Mutating a nanobody against a Haloarcula DeoR family regulator

How does a binder cover a surface where greasy side chains sit among charges of both signs? Burying hydrocarbon is usually rewarding, but each polar group buried with it loses water and needs a new partner. That is the problem posed by this site on a DeoR family transcriptional regulator from Haloarcula, and the binder here is a 122-residue nanobody. All structures and outcomes below are model predictions, and none comes from an experiment.

Target sequence: MTKWTSRDKIWNTALKKTDEIRPEAFAHAIGVSERTARDCLETMHESGVLSKQGGKGREPAVYSSLVDHPEAAE

Starting nanobody: QVQLQESGGGLVQAGGSLRLSCAASGSSISDYNAGWYRQAPGKEREFVATIISGGRTNYADSVKGRFTISRDNAKNTVYLQMNSLKPEDTAVYYCAVWDASPYLLGRLIKYWGQGTQVTVSS

Predicted starting complex, target first:
Amino acid sequence: MTKWTSRDKIWNTALKKTDEIRPEAFAHAIGVSERTARDCLETMHESGVLSKQGGKGREPAVYSSLVDHPEAAE
Amino acid sequence: QVQLQESGGGLVQAGGSLRLSCAASGSSISDYNAGWYRQAPGKEREFVATIISGGRTNYADSVKGRFTISRDNAKNTVYLQMNSLKPEDTAVYYCAVWDASPYLLGRLIKYWGQGTQVTVSS
């Protein structure tokens, strides 16, 4: 159908994840730059669709989806 | 407990407009974040738009400039104004609300509607 931009790819992939989202591994897995993924995941956190843990000092940021559900209609 | 009911879907010609409503009952959703998502047959569900309780909005690149999410807290309702519709917008549209309080991690509240069909003919 519609080809996603890198931003839409990050949003839609991150929202469907059922486990932790670690920015470096996530970026590598979906083929986007680490910088783009980190910026976009942080924007998603600020937009209320991801929770965030860590990201202070030397602790890396880890995100989780607050919204998406594998079977949304059920 | 919150129940969500979408309405406003239907058949429309390309270039047309529709306004979707997501009416909440049971509890006020004014302190919740809200969003619209869509899923076409055989495709993955995709993000469309979000609005946080403070009013900040975000849109998928595919709909930016054509769709507007809004909320009316007095009516306990979230809206999606859809302009310049394209056949590619054909999907079932779902609304959702959720609470993202940092101190309630692991006790997330998510509510989904049952969806409303939008069909855009060429």

Residues are numbered sequentially along each chain, without an antibody numbering scheme. In the starting model, the nanobody's framework meets the target's helical stretch from Arg7 to Lys16, CDR2 lies by the target's Glu46 and Ser47, and CDR3 covers the target's loop residues Gly48, Val49, Leu66 and Val67. Every mutation is in the nanobody, and each trial is compared with the parent sequence, meaning the best design so far.

Trial 1. The CDR3 mutation p.Lys110Met is disfavored by the calculation. The parent's Lys110 rests against the target's Val67, whereas the variant cannot be placed reliably on the target. Methionine offers a similarly long, flexible chain without the charge, so the lysine may contribute more than packing.

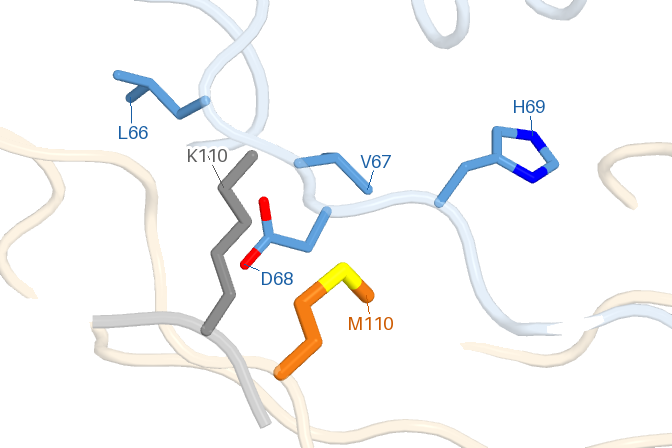
The mutation p.Lys110Met near target Leu66, Val67, Asp68 and His69, with the old side chain gray, the new one orange and target residues blue. Throughout, dashed lines are the polar contacts of just the one model drawn; the text goes by what most predictions agree on, which may be fewer bonds.

Trial 2. In CDR2, p.Arg56Asn is predicted to be harmless, though no improvement. Arg56 forms a salt bridge with the target's Glu46, and the shorter, neutral asparagine makes no lasting contact. The bridge seems dispensable in this background, and the starting design remains the parent sequence.

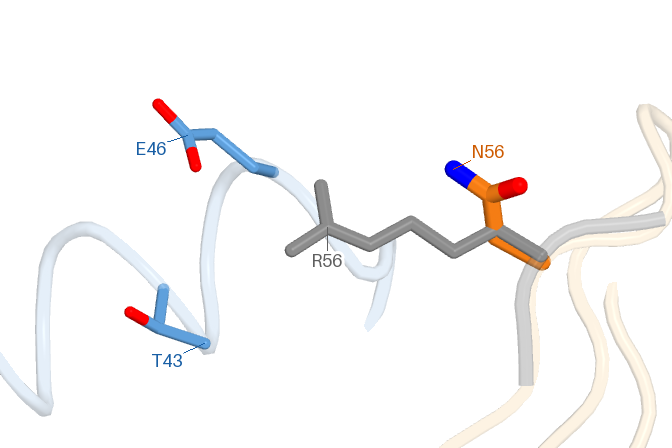
The mutation p.Arg56Asn beside target Thr43 and Glu46.

Trial 3. Also in CDR2, p.Asn58Asp comes out ahead in the prediction. Asn58 lies against the target's Trp11 and hydrogen bonds to its Ser47. Aspartate, nearly identical in shape, keeps both interactions and adds a salt bridge to the target's Arg7, the likely source of the gain. The nanobody's Arg56 also picks up a hydrogen bond to target Ser47, and its Arg45 gains a backbone hydrogen bond with target Lys16. This variant becomes the parent sequence.

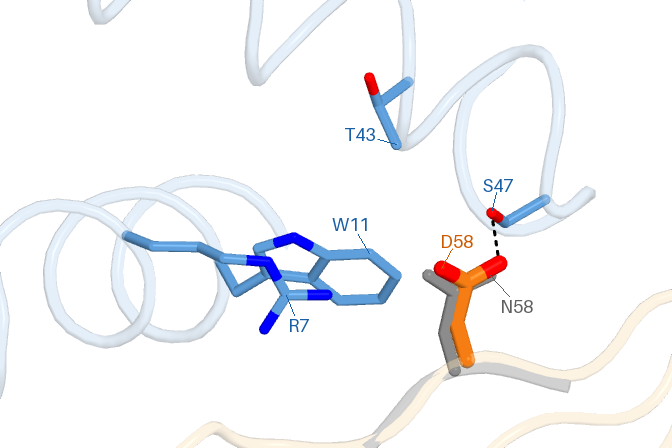
The mutation p.Asn58Asp among target Arg7, Trp11, Thr43 and Ser47.

Trial 4. With p.Trp98Ile in CDR3, the design scores far below the parent sequence. Trp98 spreads over the target's Gly48, Val49, Leu66 and Val67 and hydrogen bonds to the Gly48 backbone. The variant has no dependable pose. Isoleucine is hydrophobic too, but its side chain cannot donate a hydrogen bond, which may be what this spot requires.

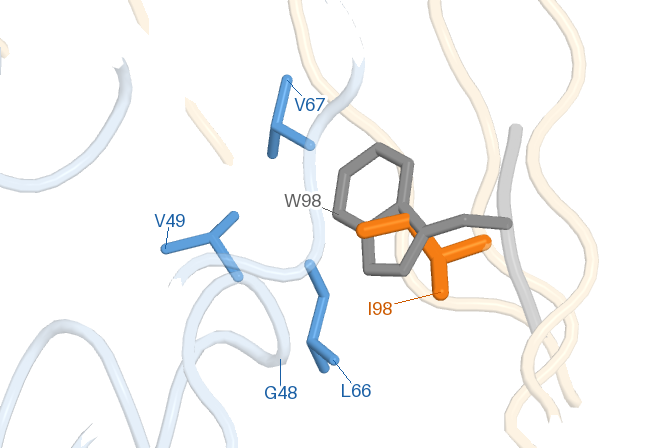
The mutation p.Trp98Ile facing target Gly48, Val49, Leu66 and Val67.

Trial 5. Combining p.Trp98Ile and p.Lys110Met is strongly disfavored. In the current parent, Lys110 both touches the target's Val67 and hydrogen bonds to its backbone, while Trp98 bonds to the backbone of target Gly48. Neither replacement side chain can make such a bond, and the model finds no convincing complex.

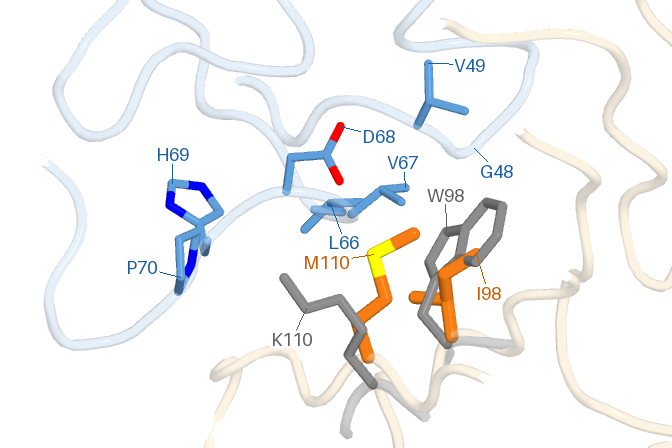
The mutations p.Trp98Ile and p.Lys110Met, laid onto the parent's pose near target Gly48, Val49 and Leu66 to Pro70.

Trial 6. The CDR3 pair p.Leu108Arg and p.Lys110Met scores about level with the parent sequence. Arg108 keeps the leucine's contact with the target's Leu66 and adds a hydrogen bond to the backbone of target Ser65. Met110 lies against the target's Val67 and Asp68 but lacks the lysine's backbone bond. A gain at one position may offset a loss at the other, and neither mutation is carried forward from this trial.

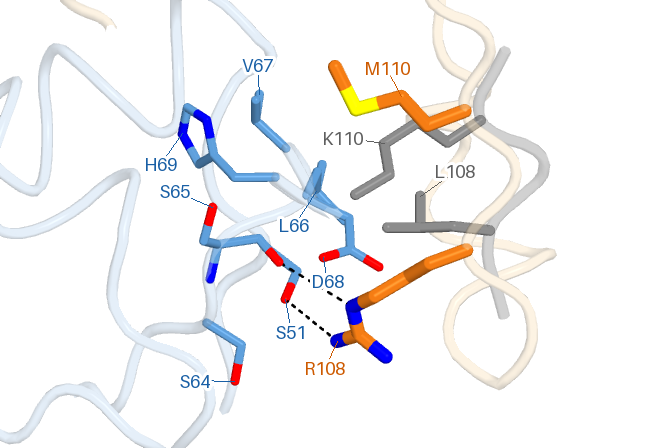
The mutations p.Leu108Arg and p.Lys110Met beside target Ser51 and Ser64 to His69.

Trial 7. Alone on the Asp58 parent, p.Lys110Met comes out far behind. The lysine's packing and backbone hydrogen bond at target Val67 give way to an uncertain pose. This variant differs from that of trial 6 only at position 108, so Arg108 appears to compensate for Met110, perhaps by restoring a positive, hydrogen-bonding group to the loop.

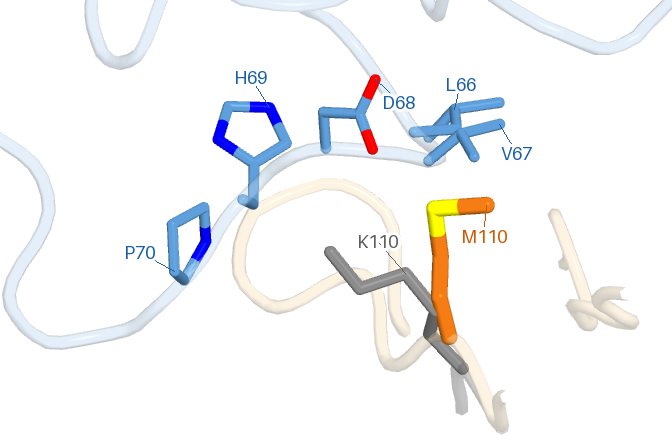
The mutation p.Lys110Met, laid onto the parent's pose along target Leu66 to Pro70.

Trial 8. Together, p.Thr50Trp in CDR2 and p.Leu108Ile in CDR3 are predicted to be very harmful. The parent's Thr50 touches the target's Val49 and its Leu108 touches the target's Leu66, but the variant cannot be positioned with confidence. Tryptophan might crowd the space threonine fills, or isoleucine's branching might alter the loop. The trial cannot separate these possibilities.

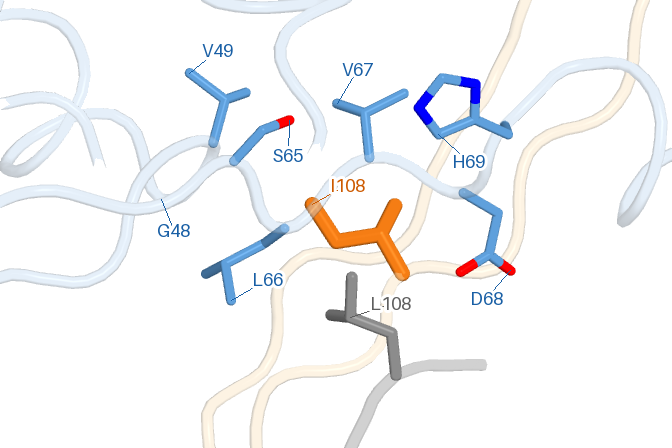
The mutation p.Leu108Ile with target Gly48, Val49 and Ser65 to His69.

Trial 9. The calculation strongly disfavors p.Asn33Asp in CDR1 paired with p.Tyr59Leu in CDR2. Asn33 hydrogen bonds to the backbone of target Gly48, and Tyr59 makes a backbone hydrogen bond with target Arg7. No reliable pose emerges for the variant. Leucine could in principle keep a bond made through the main chain, which casts more suspicion on the aspartate, though both change at once.

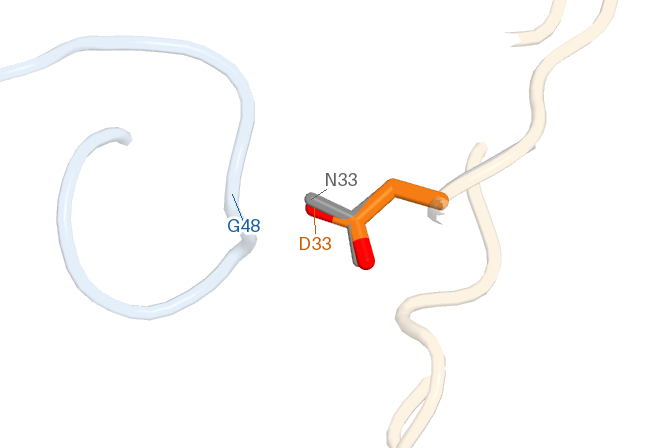
The mutation p.Asn33Asp, laid onto the parent's pose next to target Gly48.

Trial 10. The CDR3 mutation p.Ile109Pro scores far below the parent sequence. Neither residue makes a persistent target contact, and neighboring Lys110 even gains packing and a hydrogen bond to the backbone at target Leu66. The contacts do not explain this result. Proline restricts the main chain and removes its NH group, so an effect on loop shape is one possibility.

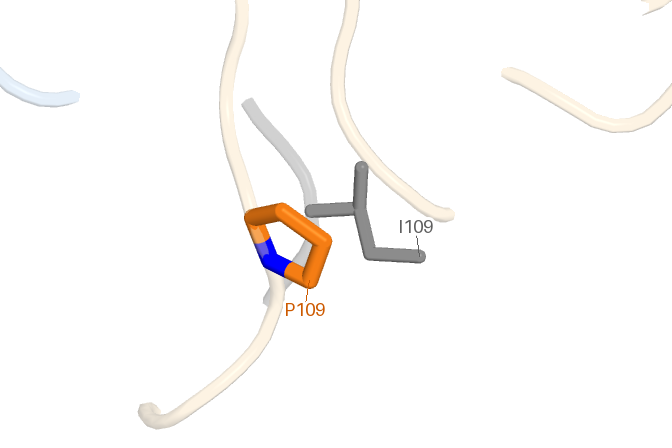
The mutation p.Ile109Pro, with no target residue close enough to be drawn.

Trial 11. In CDR2, p.Arg56Tyr falls far behind in the prediction. In this parent, Arg56 lies along the target's Glu46, forms a salt bridge with it and hydrogen bonds to the target's Ser47. The tyrosine variant has no trustworthy pose. Since asparagine is tolerated in trial 2, lost charge may not be the whole story: the ring may fit poorly, or the arginine may matter more once Asp58 is present.

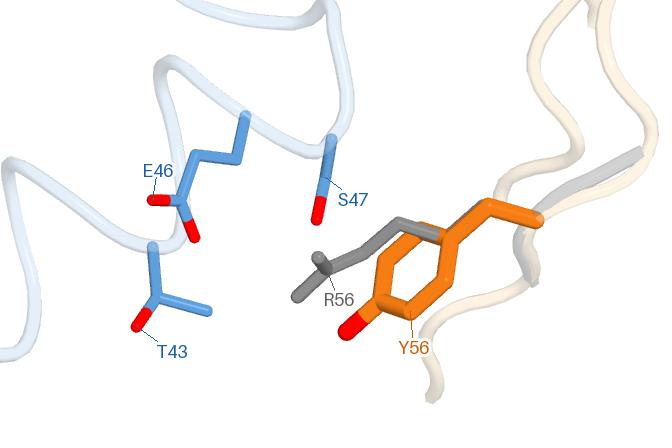
The mutation p.Arg56Tyr, laid onto the parent's pose by target Thr43, Glu46 and Ser47.

Trial 12. By itself, p.Asn33Asp is predicted to be very harmful. The parent's hydrogen bond to the backbone of target Gly48 gives way to an unresolved pose, so this mutation is sufficient for a drop like that in trial 9. Asparagine can donate a hydrogen bond to a backbone carbonyl, whereas charged aspartate only accepts. The same swap that suits position 58, facing an arginine, probably leaves an unpartnered charge here.

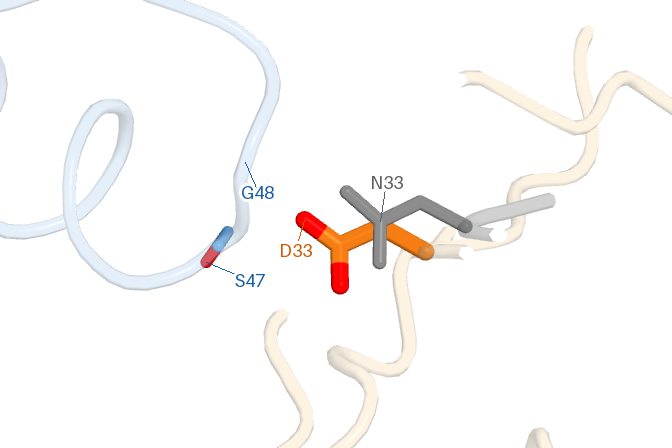
The mutation p.Asn33Asp next to target Ser47 and Gly48.

Trial 13. The mutation p.Arg56Pro is heavily disfavored. Proline can reproduce neither the arginine's salt bridge to target Glu46 nor its hydrogen bond to target Ser47, and the complex is no longer modelled with confidence. Its ring may also strain CDR2, a cost that the asparagine of trial 2 would not impose.

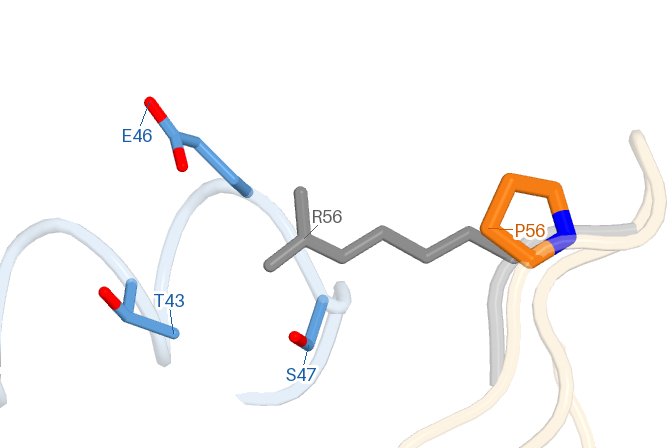
The mutation p.Arg56Pro, laid onto the parent's pose near target Thr43, Glu46 and Ser47.

Trial 14. A variant with p.Asn33His and p.Asp58Ser scores below the parent sequence. His33 touches the target's Gly48 without the asparagine's hydrogen bond. Ser58 still meets the target's Trp11 and Ser47 but loses the salt bridge to its Arg7. Hydrogen bonds from the nanobody's Arg45, Arg56 and Tyr59 to target Lys16, Ser47 and Arg7, respectively, also disappear. Either mutation could account for the decline.

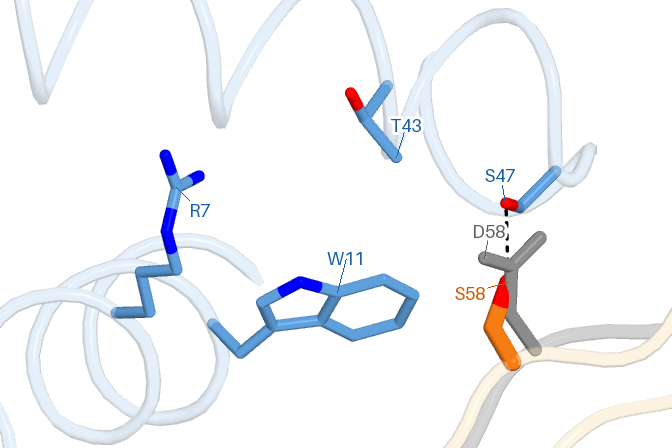
The mutation p.Asp58Ser among target Arg7, Trp11, Thr43 and Ser47.

Trial 15. With p.Asn33Tyr, the design comes out far behind. A large aromatic ring replaces the small amide that bonds to the backbone of target Gly48, and no credible pose is found. Tyrosine can donate a hydrogen bond, but its hydroxyl probably sits too far out to take over this one.

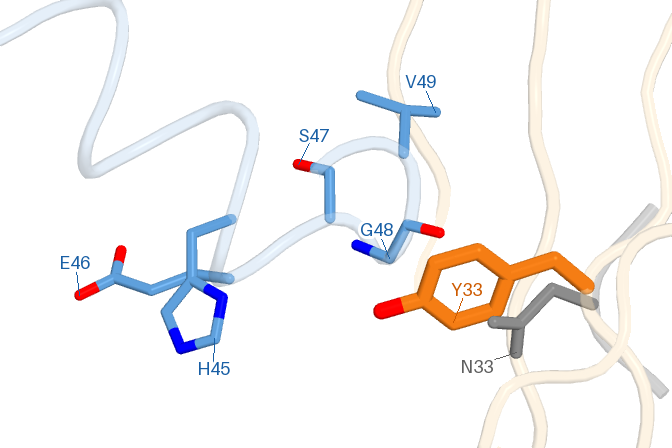
The mutation p.Asn33Tyr, laid onto the parent's pose beside target His45 to Val49.

Trial 16. The pair p.Ile52Thr in CDR2 and p.Leu108Arg in CDR3 is favored by the calculation. Thr52 sits against the target's Ser47 as isoleucine does, while Arg108 only grazes the target's Leu66, where leucine packs. These contacts do not account for the gain. Threonine may better suit a polar neighbor, and arginine may suit a loop near the target's acidic Asp68, but neither is tested alone. Both enter the parent sequence.

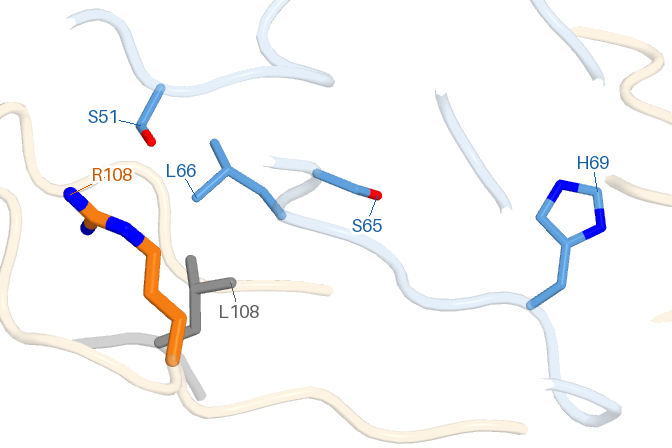
The mutation p.Leu108Arg near target Ser51, Ser65, Leu66 and His69.

Trial 17. In CDR3, p.Trp98Gln is predicted to be helpful. Glutamine gives up the tryptophan's packing on target Val49 and Val67, yet keeps the contact with target Leu66 and the hydrogen bond to the backbone of target Gly48. The nanobody's Thr50 also comes to rest against the target's Trp11. Set beside isoleucine in trial 4, albeit on an earlier parent, this suggests that a well-placed donor matters more here than hydrophobic bulk. Gln98 is carried forward.

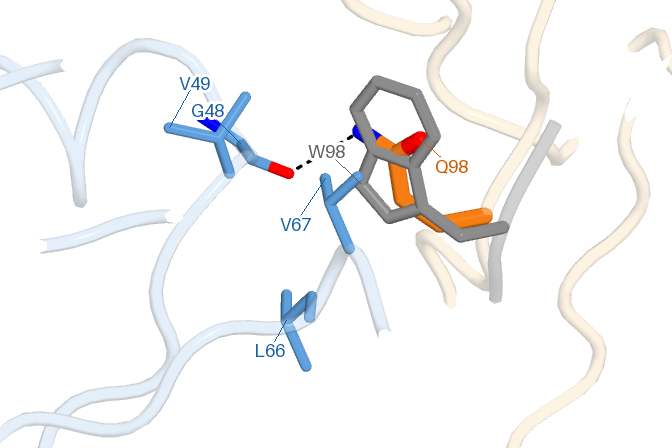
The mutation p.Trp98Gln facing target Gly48, Val49, Leu66 and Val67.

Trial 18. Introducing p.Asn33Ser with p.Gln98Arg is disfavored. Ser33 only brushes the target's Gly48, and Arg98 lies against the target's Leu66, so neither keeps its predecessor's hydrogen bond to the Gly48 backbone. Arginine has donors, but apparently not in the right place. The nanobody's Lys110 also loses the salt bridge it makes with target Asp68 in the parent. The decline cannot be assigned to one mutation.

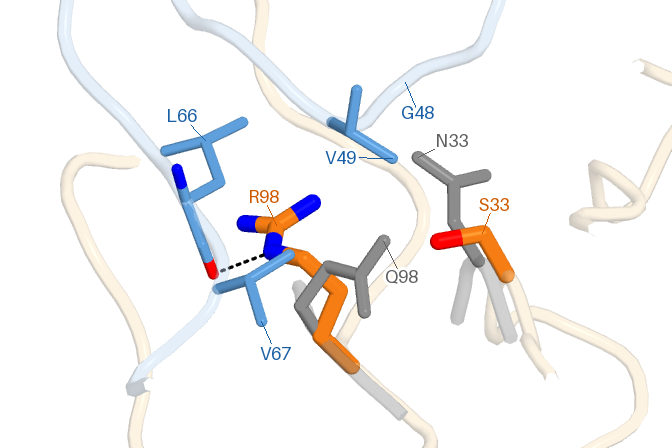
The mutations p.Gln98Arg and p.Asn33Ser near target Gly48, Val49, Leu66 and Val67.

The best design overall is that of trial 17, carrying p.Ile52Thr, p.Asn58Asp, p.Trp98Gln and p.Leu108Arg. It scores far above the starting nanobody, although its predicted interface is only moderately confident.

Final nanobody: QVQLQESGGGLVQAGGSLRLSCAASGSSISDYNAGWYRQAPGKEREFVATITSGGRTDYADSVKGRFTISRDNAKNTVYLQMNSLKPEDTAVYYCAVQDASPYLLGRRIKYWGQGTQVTVSS

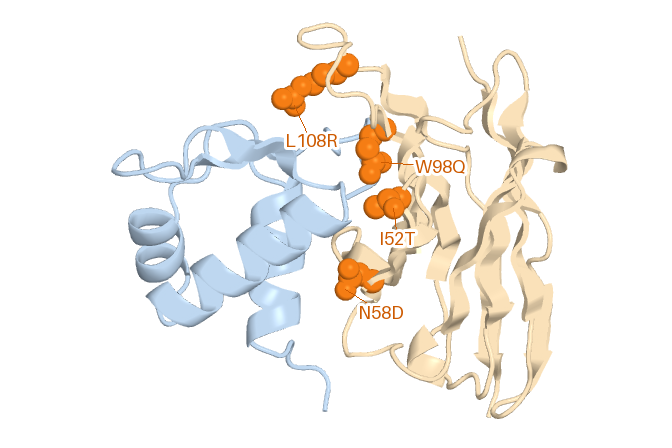
The whole final complex, with the target pale blue, the nanobody pale orange and side chains that differ from the start as orange spheres.

What does this target want from a binder? The predictions favor well-placed polar groups around its hydrophobic patches. At the backbone of target Gly48, they favor neutral hydrogen bond donors of the right reach: Asn33, and Gln98 ahead of tryptophan. They favor a small acid at nanobody position 58, which pairs with target Arg7 while touching Trp11 and Ser47. Along the target's Ser65 to Asp68, they favor long, positive side chains. In the final model, the nanobody's Arg108 bonds to the Ser65 backbone and lies on Leu66, and its Lys110 pairs with Asp68. The nanobody's Arg56 pairs with target Glu46, though asparagine is tolerated in the starting background, and the support for Thr52 is shared with Arg108.

The nanobody's framework supplies much of the remaining modelled interface, with Phe47 on target Trp11 and Leu15, Tyr37 and Trp112 on target Val67, Glu44 paired with target Lys16, and Asp61 with target Arg7. No trial varies these positions, so their importance is untested.

In the nanobody, the predictions argue against aspartate or tyrosine at position 33, tyrosine or proline at 56, isoleucine at 98, proline at 109, and methionine at 110 without Arg108 to compensate. Above all, they favor preserving the hydrogen bonds to the target's backbone, even where a greasier side chain looks like a natural fit.